# Changes to a minibinder against an HTH cro/C1-type domain-containing protein

The target was an HTH cro/C1-type domain-containing protein from Xanthomonadaceae.

Target sequence: MSDERQQFSQRLAEAMRTLGYEPRPAVLFRLFNAKYRGRSVSFQTTSRWLNGHSMPEQDKLQVLAALFGIEPQVLRFGKDSKHRVAETQAAWPSGTGARERQVIEAFLALPPKRRELVGELVKALSKT

Starting binder sequence: SRAELIREARRVARRLGPPYAEKFADFIDQLQEVLDDDDDDDDDDNLDNIIDLFEMAIEDFEDSPEAQRALRRILRRLQ

Modelled complex:
Amino acid sequence: MSDERQQFSQRLAEAMRTLGYEPRPAVLFRLFNAKYRGRSVSFQTTSRWLNGHSMPEQDKLQVLAALFGIEPQVLRFGKDSKHRVAETQAAWPSGTGARERQVIEAFLALPPKRRELVGELVKALSKT
Amino acid sequence: SRAELIREARRVARRLGPPYAEKFADFIDQLQEVLDDDDDDDDDDNLDNIIDLFEMAIEDFEDSPEAQRALRRILRRLQ
């Protein structure tokens, strides 16, 4: 959507700045077309990416990601977009099984007072 | 105006002759695309992009001072 495009344009501009490039269409136009092996994109295409008016197709996203040393998923969705694979791994510690996840989910669904009671119970059981 | 800008750019291309006429025609194609997208309310953003395109073209014509002067003349009228 429009918000998605605006967030993409901001990440693209920041990626350019991180490598010391001005986030201007002319700069991106030269960088991209020097690396891209398909038919060159127009100046206005790079302007649309930087202004948040369009999203690159997948092959072009891959080139942009490679230019700026960032994962395509991070460029497309951001670090905090909670992309499903990385976010799932970050949200659940390694070794967390399906049963443990079900217990945690049930706990989070409890009303606040009952959550407090379960927390007290866990704390009591953890004491030596 | 848009049409005036393109007509002037085409006059420049005709004056330059080969090999610069073809290179200038590529610039005109890019300028036309920028102008065709101008249906937004953000005139300042579009003008900034047009200026950026002209500055890039001026750099691309380092070997034709005549082309550079023509581009700078047109650019001054936009600002």
């Amino acid at each position: 959507m429009s918000d998605e495009r605006q967030q993409f344009s901001q990440r693209l501009a920041e990626a350019m700045r991180t490598l010391g490039y001005e986030p201007r269409p002319a700069v991106l136009f030269r960088l991209f077309n020097a690396k891209y092996r398909g038919r060159s994109v127009s100046f206005q295409t790079t302007s649309r990416w930087l202004n948040g008016h369009s999203m690159p197709e997948q092959d072009k996203l891959q080139v942009l990601a490679a230019l700026f040393g960032i994962e395509p998923q991070v460029l497309r969705f951001g670090k905090d977009s909670k992309h499903r694979v990385a976010e799932t791994q970050a949200a659940w510690p390694s070794g967390t099984g399906a049963r443990e996840r079900q217990v945690i989910e049930a706990f989070l669904a409890l009303p606040p007072k009952r959550r407090e009671l379960v927390g007290e119970l866990v704390k009591a059981l953890s004491k030596t | 105006s848009r049409a005036e800008l393109i007509r002037e750019a085409r006059r420049v291309a005709r004056r330059l002759g080969p090999p610069y006429a073809e290179k200038f025609a590529d610039f005109i194609d890019q300028l036309q695309e920028v102008l065709d997208d101008d249906d937004d309310d953000d005139d300042d953003d579009n003008l900034d992009n047009i200026i950026d395109l002209f500055e890039m073209a001026i750099e691309d014509f380092e070997d034709s001072p005549e082309a550079q002067r023509a581009l700078r003349r047109i650019l001054r009228r936009l600002q």

Nothing was measured experimentally: every structure and outcome was a computed prediction.

## D40Y+D44Q

The predicted outcome of D40Y+D44Q was a gain in binding. In the binder's loop, Asp40 had made no lasting contact. Tyr40 hydrogen-bonded to the target's Ser47 and Asn51 and to the backbone of Ser47 and Arg48, and lay against Asn51 and His53. Binder Asp39 also came to rest on His53, while binder position 44 made no stable contact before or after. The tyrosine's reach was the likelier cause, though it was not isolated. Both changes were carried forward.

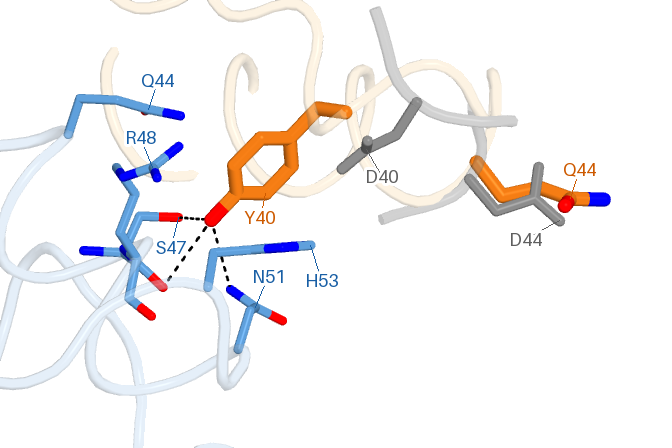
D40Y+D44Q, with old side chains in gray, new ones in orange, and target Gln44, Ser47, Arg48, Asn51 and His53 in blue. Only one of the repeated predictions is pictured each time, with dashes for its possible hydrogen bonds; a bond that most other predictions lack is treated as absent in the text.

## Q30S+Y40H

Built from the best design so far, Q30S+Y40H was predicted to be a much weaker binder. In helix 2, binder Gln30 had touched target Ser42 and hydrogen-bonded to the Phe43 backbone; serine did neither. His40 gave up the tyrosine's hydrogen bonds and only grazed target His53. New contacts from binder Asp39 and Met56 apparently could not offset weakening two sites at once.

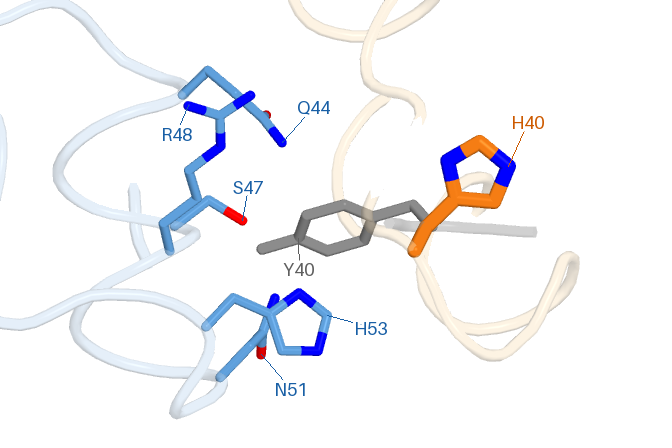
Y40H beside target Gln44, Ser47, Arg48, Asn51 and His53.

## M56F+D60E

The bottom line on M56F+D60E was poorer predicted binding. In binder helix 3, Phe56 still sat against target Ala26, Phe29 and Arg30, but lost the backbone hydrogen bond to Arg30. Glu60 kept the aspartate's salt bridge to that arginine. A rigid ring may have fitted less well than flexible methionine, but the two changes were not separated.

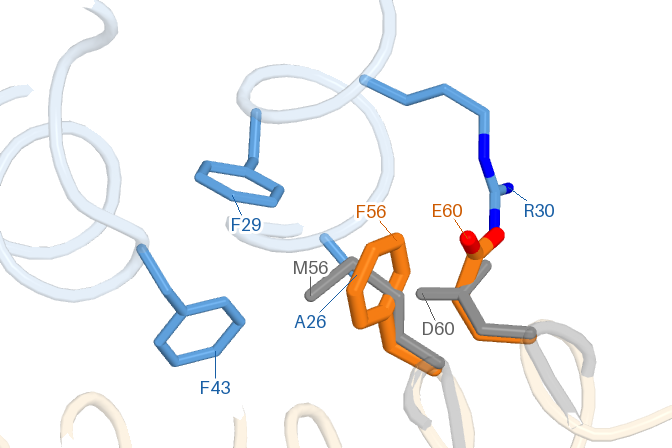
M56F+D60E with target Ala26, Phe29, Arg30 and Phe43.

## L53H

With L53H, affinity was expected to decrease sharply. Leu53, in binder helix 3, had rested on target Phe43, and the histidine touched both Phe29 and Phe43. Contacts shifted elsewhere, with hydrogen bonds lost from binder Gln30 to the target's Phe43 backbone and from binder Asn49 to target Ser47. A polar ring probably suited this hydrophobic patch poorly.

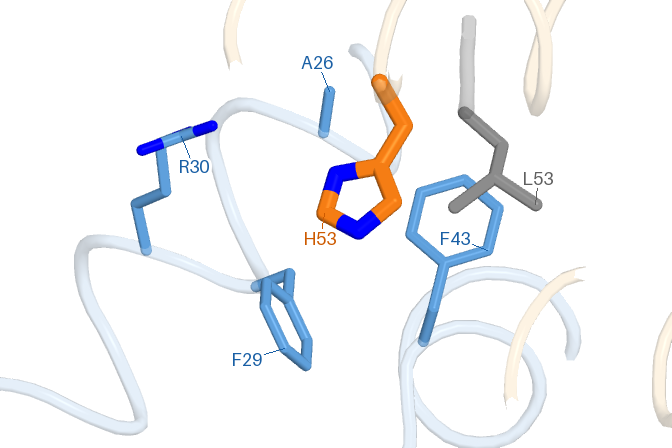
L53H with target Ala26, Phe29, Arg30 and Phe43.

## D37E+E59R

The modelled outcome of D37E+E59R was a loss of binding. In the binder loop, Glu37 preserved the aspartate's contacts with target Gln44 and Arg48. In helix 3, Arg59 replaced a salt bridge to target Arg30 with a positive charge near Arg24 and Arg30. Repulsion was a plausible cause, although binder Tyr40 also lost hydrogen bonds, so the loop change may have contributed.

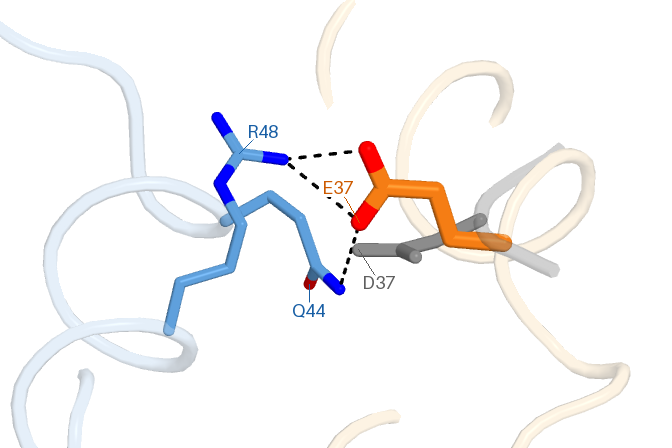
D37E beside target Gln44 and Arg48.

## E33D+D39A

The E33D+D39A design was computed to bind far more weakly than the best design so far. Glu33, in binder helix 2, had hydrogen-bonded to target Ser42 and leaned on Gln44; the shorter aspartate only brushed Gln44. Binder Ala39 still touched target His53 but could not keep the salt bridge to Arg48, and Gln30 of the binder lost its hydrogen bond. Lost reach, lost charge or both may have mattered.

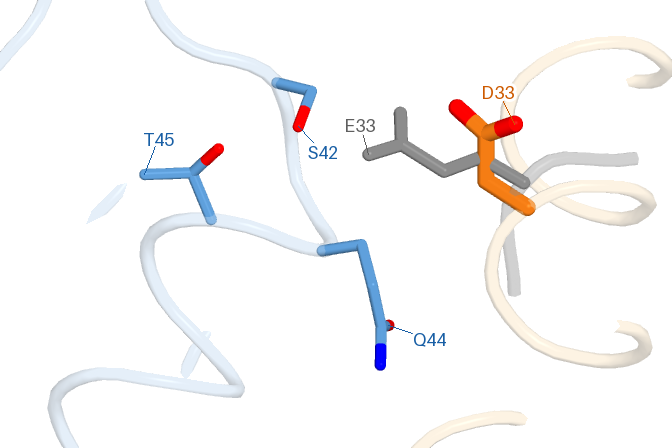
E33D with target Ser42, Gln44 and Thr45.

## E33Y+Y40Q

For E33Y+Y40Q, the prediction came down to much poorer binding. The changes removed binder Glu33, which had engaged target Ser42 and Gln44, and the Tyr40 ring beside target Asn51 and His53. The binder could not be placed reliably, leaving no new contacts to interpret.

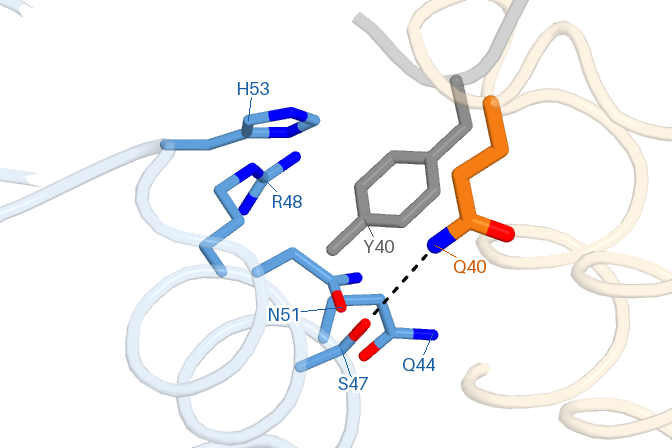
Y40Q with target Gln44, Ser47, Arg48, Asn51 and His53.

## E33D+L53M

With E33D+L53M, predicted affinity fell steeply. The acid facing target Ser42 was shortened, and the branched leucine on target Phe43 became a more flexible methionine. No trustworthy arrangement of the complex emerged. Both designs containing E33D had fared badly, but each carried a second change.

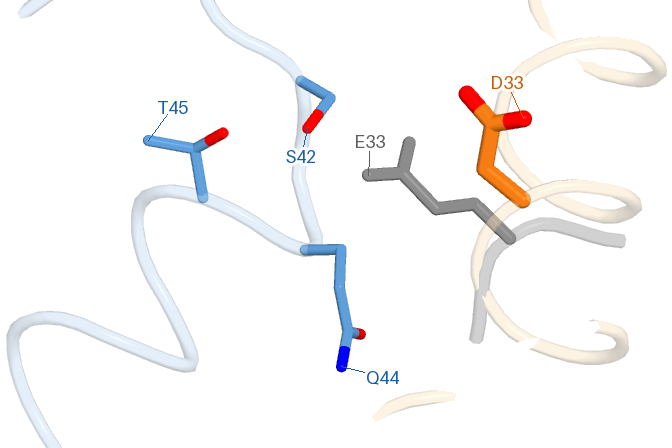
E33D near target Ser42, Gln44 and Thr45.

## Q30H

Q30H resulted in a predicted loss of binding. Binder His30 lay against target Phe29 and Phe43, giving up the glutamine's contact with Ser42 and its hydrogen bond to the Phe43 backbone. The ring may have been harder to accommodate here than a slender, flexible amide.

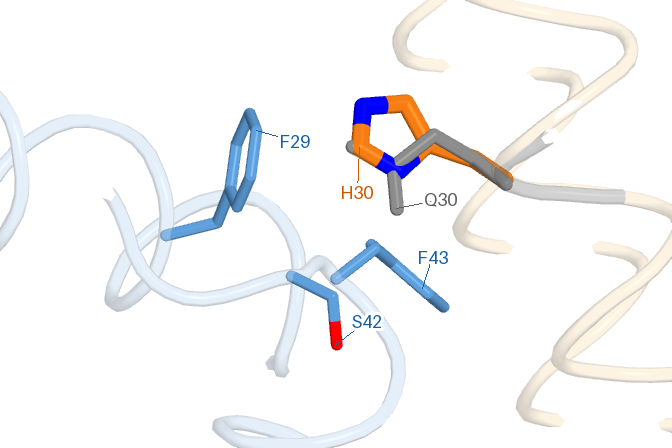
Q30H with target Phe29, Ser42 and Phe43.

## Y40D+M56L

Made from the best design so far, Y40D+M56L was modelled as much the weaker binder. Returning to Asp40 erased the tyrosine's contacts, and binder Asp39 came off target His53. Leu56 still met target Ala26, Phe29 and Arg30, but without the backbone hydrogen bond. The result fitted a useful role for a ring at binder position 40, though leucine could have shared the blame.

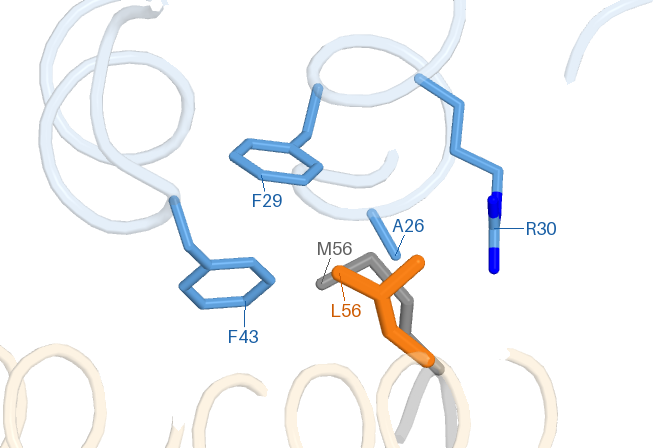
M56L with target Ala26, Phe29, Arg30 and Phe43.

## Y40H

The bottom line on Y40H alone was essentially unaffected predicted binding. Binder His40 lost the tyrosine's hydrogen bonds and scarcely reached target His53, but the binder's Asp39 backbone and Asp41 gained hydrogen bonds to that residue. The loop may thus have found a compensating grip. Tyr40 was retained.

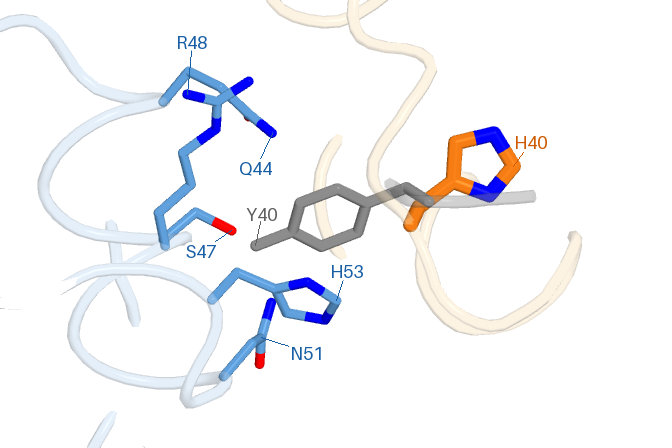
Y40H near target Gln44, Ser47, Arg48, Asn51 and His53.

## D45E

With D45E, affinity was expected to increase. Asp45, in binder helix 3, had no persistent partner, whereas Glu45 lay against target Asn51 and His53 and hydrogen-bonded to His53. Binder Tyr40 lost its hydrogen bond to Asn51 but settled onto target Ser47 and Arg48. One extra methylene apparently brought the same acidic group within reach. The change was carried forward.

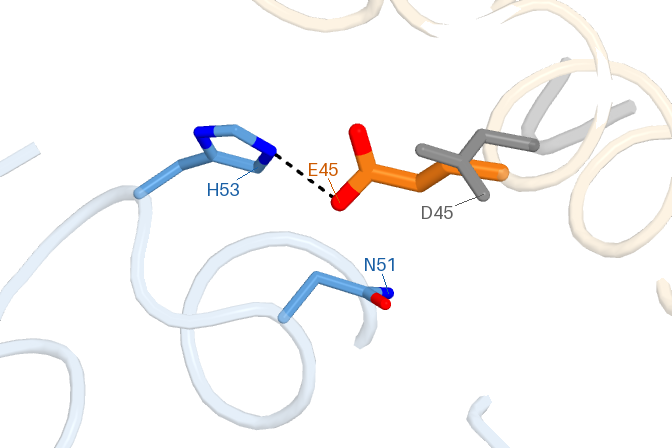
D45E beside target Asn51 and His53.

## N49D+M56D

The computed outcome of N49D+M56D was a large loss of binding. In binder helix 3, Asn49 had hydrogen-bonded to target Gln44 and Ser47, while Met56 had covered target Ala26, Phe29 and Arg30. The new complex was too uncertain to read. Burying a charge against the nonpolar Ala26 and Phe29 was one possible cost.

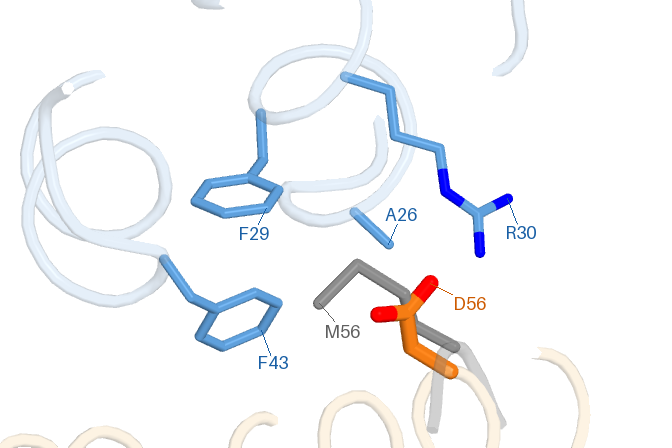
M56D, laid onto the earlier design's pose, with target Ala26, Phe29, Arg30 and Phe43.

## Q30S

The Q30S design was predicted to bind about as well as the best design so far. Binder Ser30 lost the hydrogen bond to the target's Phe43 backbone and found no replacement, so that bond appeared dispensable here. Q30S and Y40H were each tolerated alone but not together, perhaps because one site covered for the other, although Glu45 was now present too. Gln30 was kept.

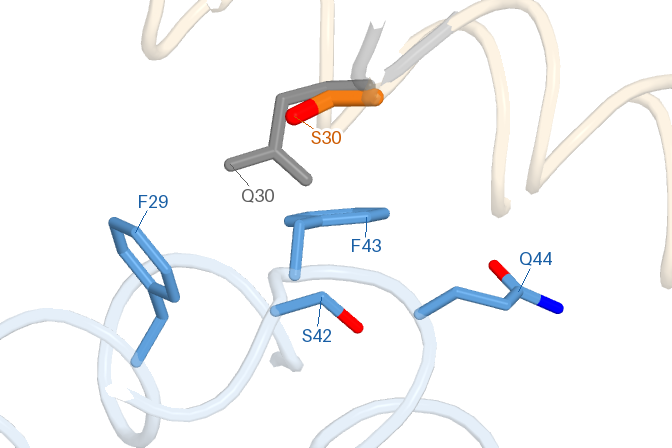
Q30S with target Phe29, Ser42, Phe43 and Gln44.

## V34A

For V34A, the prediction amounted to no real change in binding. Val34, in binder helix 2, had sat against target Phe43 and Gln44, while alanine only skimmed Gln44. Binder Glu45 also slipped off target Asn51. These contacts seemed to contribute little, but Val34 stayed.

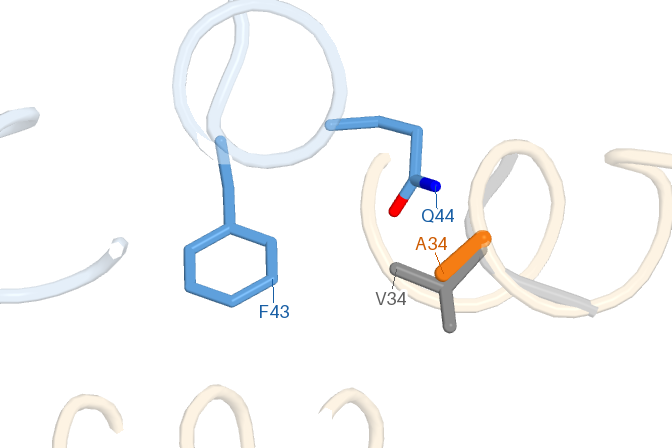
V34A beside target Phe43 and Gln44.

## N49Q

With N49Q, affinity was expected to drop greatly. Binder Gln49 kept the hydrogen bond to target Ser47 but lost the one to Gln44. Binder Tyr40 also lost its contact with target Gln44 and its hydrogen bonds to Ser47. The longer amide probably disturbed a closely spaced polar network.

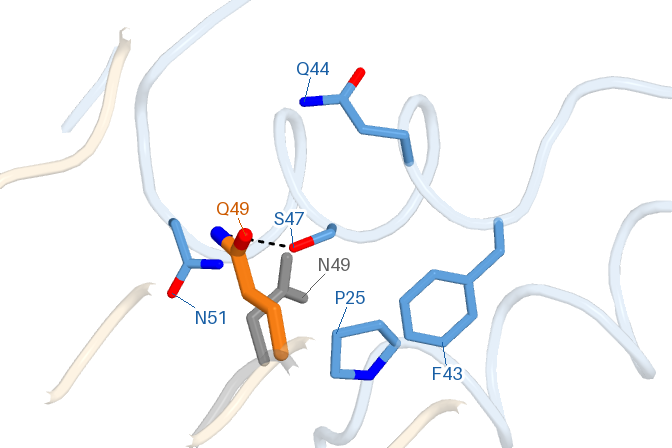
N49Q with target Pro25, Phe43, Gln44, Ser47 and Asn51.

## Q30L

The outcome of Q30L was a large predicted loss of binding. Binder Leu30 traded the hydrogen bond to the target's Phe43 backbone for contact with Phe29. Binder Glu33 let go of target Ser42 and Gln44, and binder Asp39 left target His53. Since serine had been tolerated, the missing bond was an unlikely explanation; branched, nonpolar bulk may instead have shifted the binder.

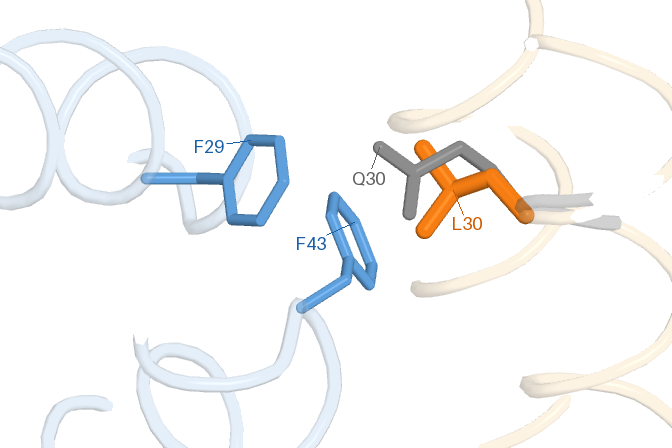
Q30L, with the old binder laid onto the new pose, beside target Phe29 and Phe43.

## E33K+N49I

Compared with the best design so far, E33K+N49I was modelled as a far weaker binder. Binder Lys33 lost the hydrogen bond to target Ser42 and hardly met Ser42 or Gln44. Binder Ile49 pressed against target Phe43, Gln44 and Ser47 without the asparagine's hydrogen bonds. Binder Val34 lost its contacts, and Glu45 replaced Asp39 as the partner of target Arg48. Added packing apparently did not replace polar pairing, though neither change was tested alone.

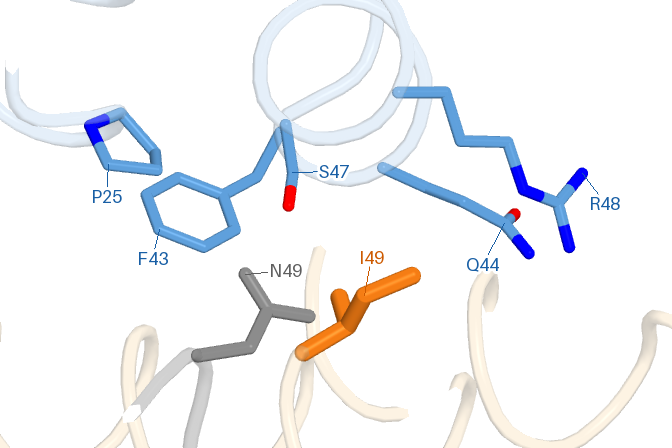
N49I with target Pro25, Phe43, Gln44, Ser47 and Arg48.

## D40Y+D44Q+D45E and what the target wants

The best design overall carried D40Y+D44Q+D45E. It was predicted to bind better than the start, with a confidently modelled interface.

Final sequence: SRAELIREARRVARRLGPPYAEKFADFIDQLQEVLDDDDYDDDQENLDNIIDLFEMAIEDFEDSPEAQRALRRILRRLQ

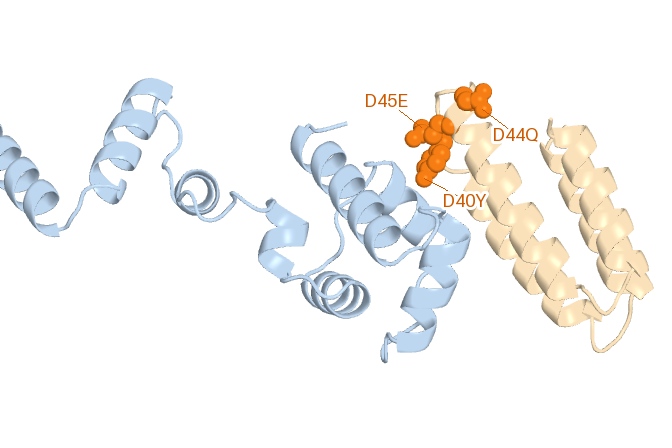
The whole final complex, with the target in pale blue, the binder in pale orange and side chains that differ from the start as orange spheres.

The predictions favored aliphatic side chains over the target's Ala26, Phe29 and Phe43, supplied by binder Leu53 and Met56. Around this patch, acids met the target's arginines: binder Asp52 (never varied) paired with Arg24, Glu59 and Asp60 with Arg30, and Asp37 and Asp39 with Arg48.

Along the target's polar stretch from Ser42 to His53, length mattered. Binder position 45 did better with the longer glutamate, and position 49 with the shorter asparagine. Tyrosine or histidine served at binder position 40, and Glu33 appeared preferable, though only paired changes tested it. Binder positions 30 and 34 each accepted a smaller residue.

The predictions argued against histidine at binder position 53, leucine or histidine at 30, and weakening 30 and 40 together. Less certainly, because the evidence came from pairs, they disfavored replacing Met56 or putting a positive charge near target Arg24 and Arg30.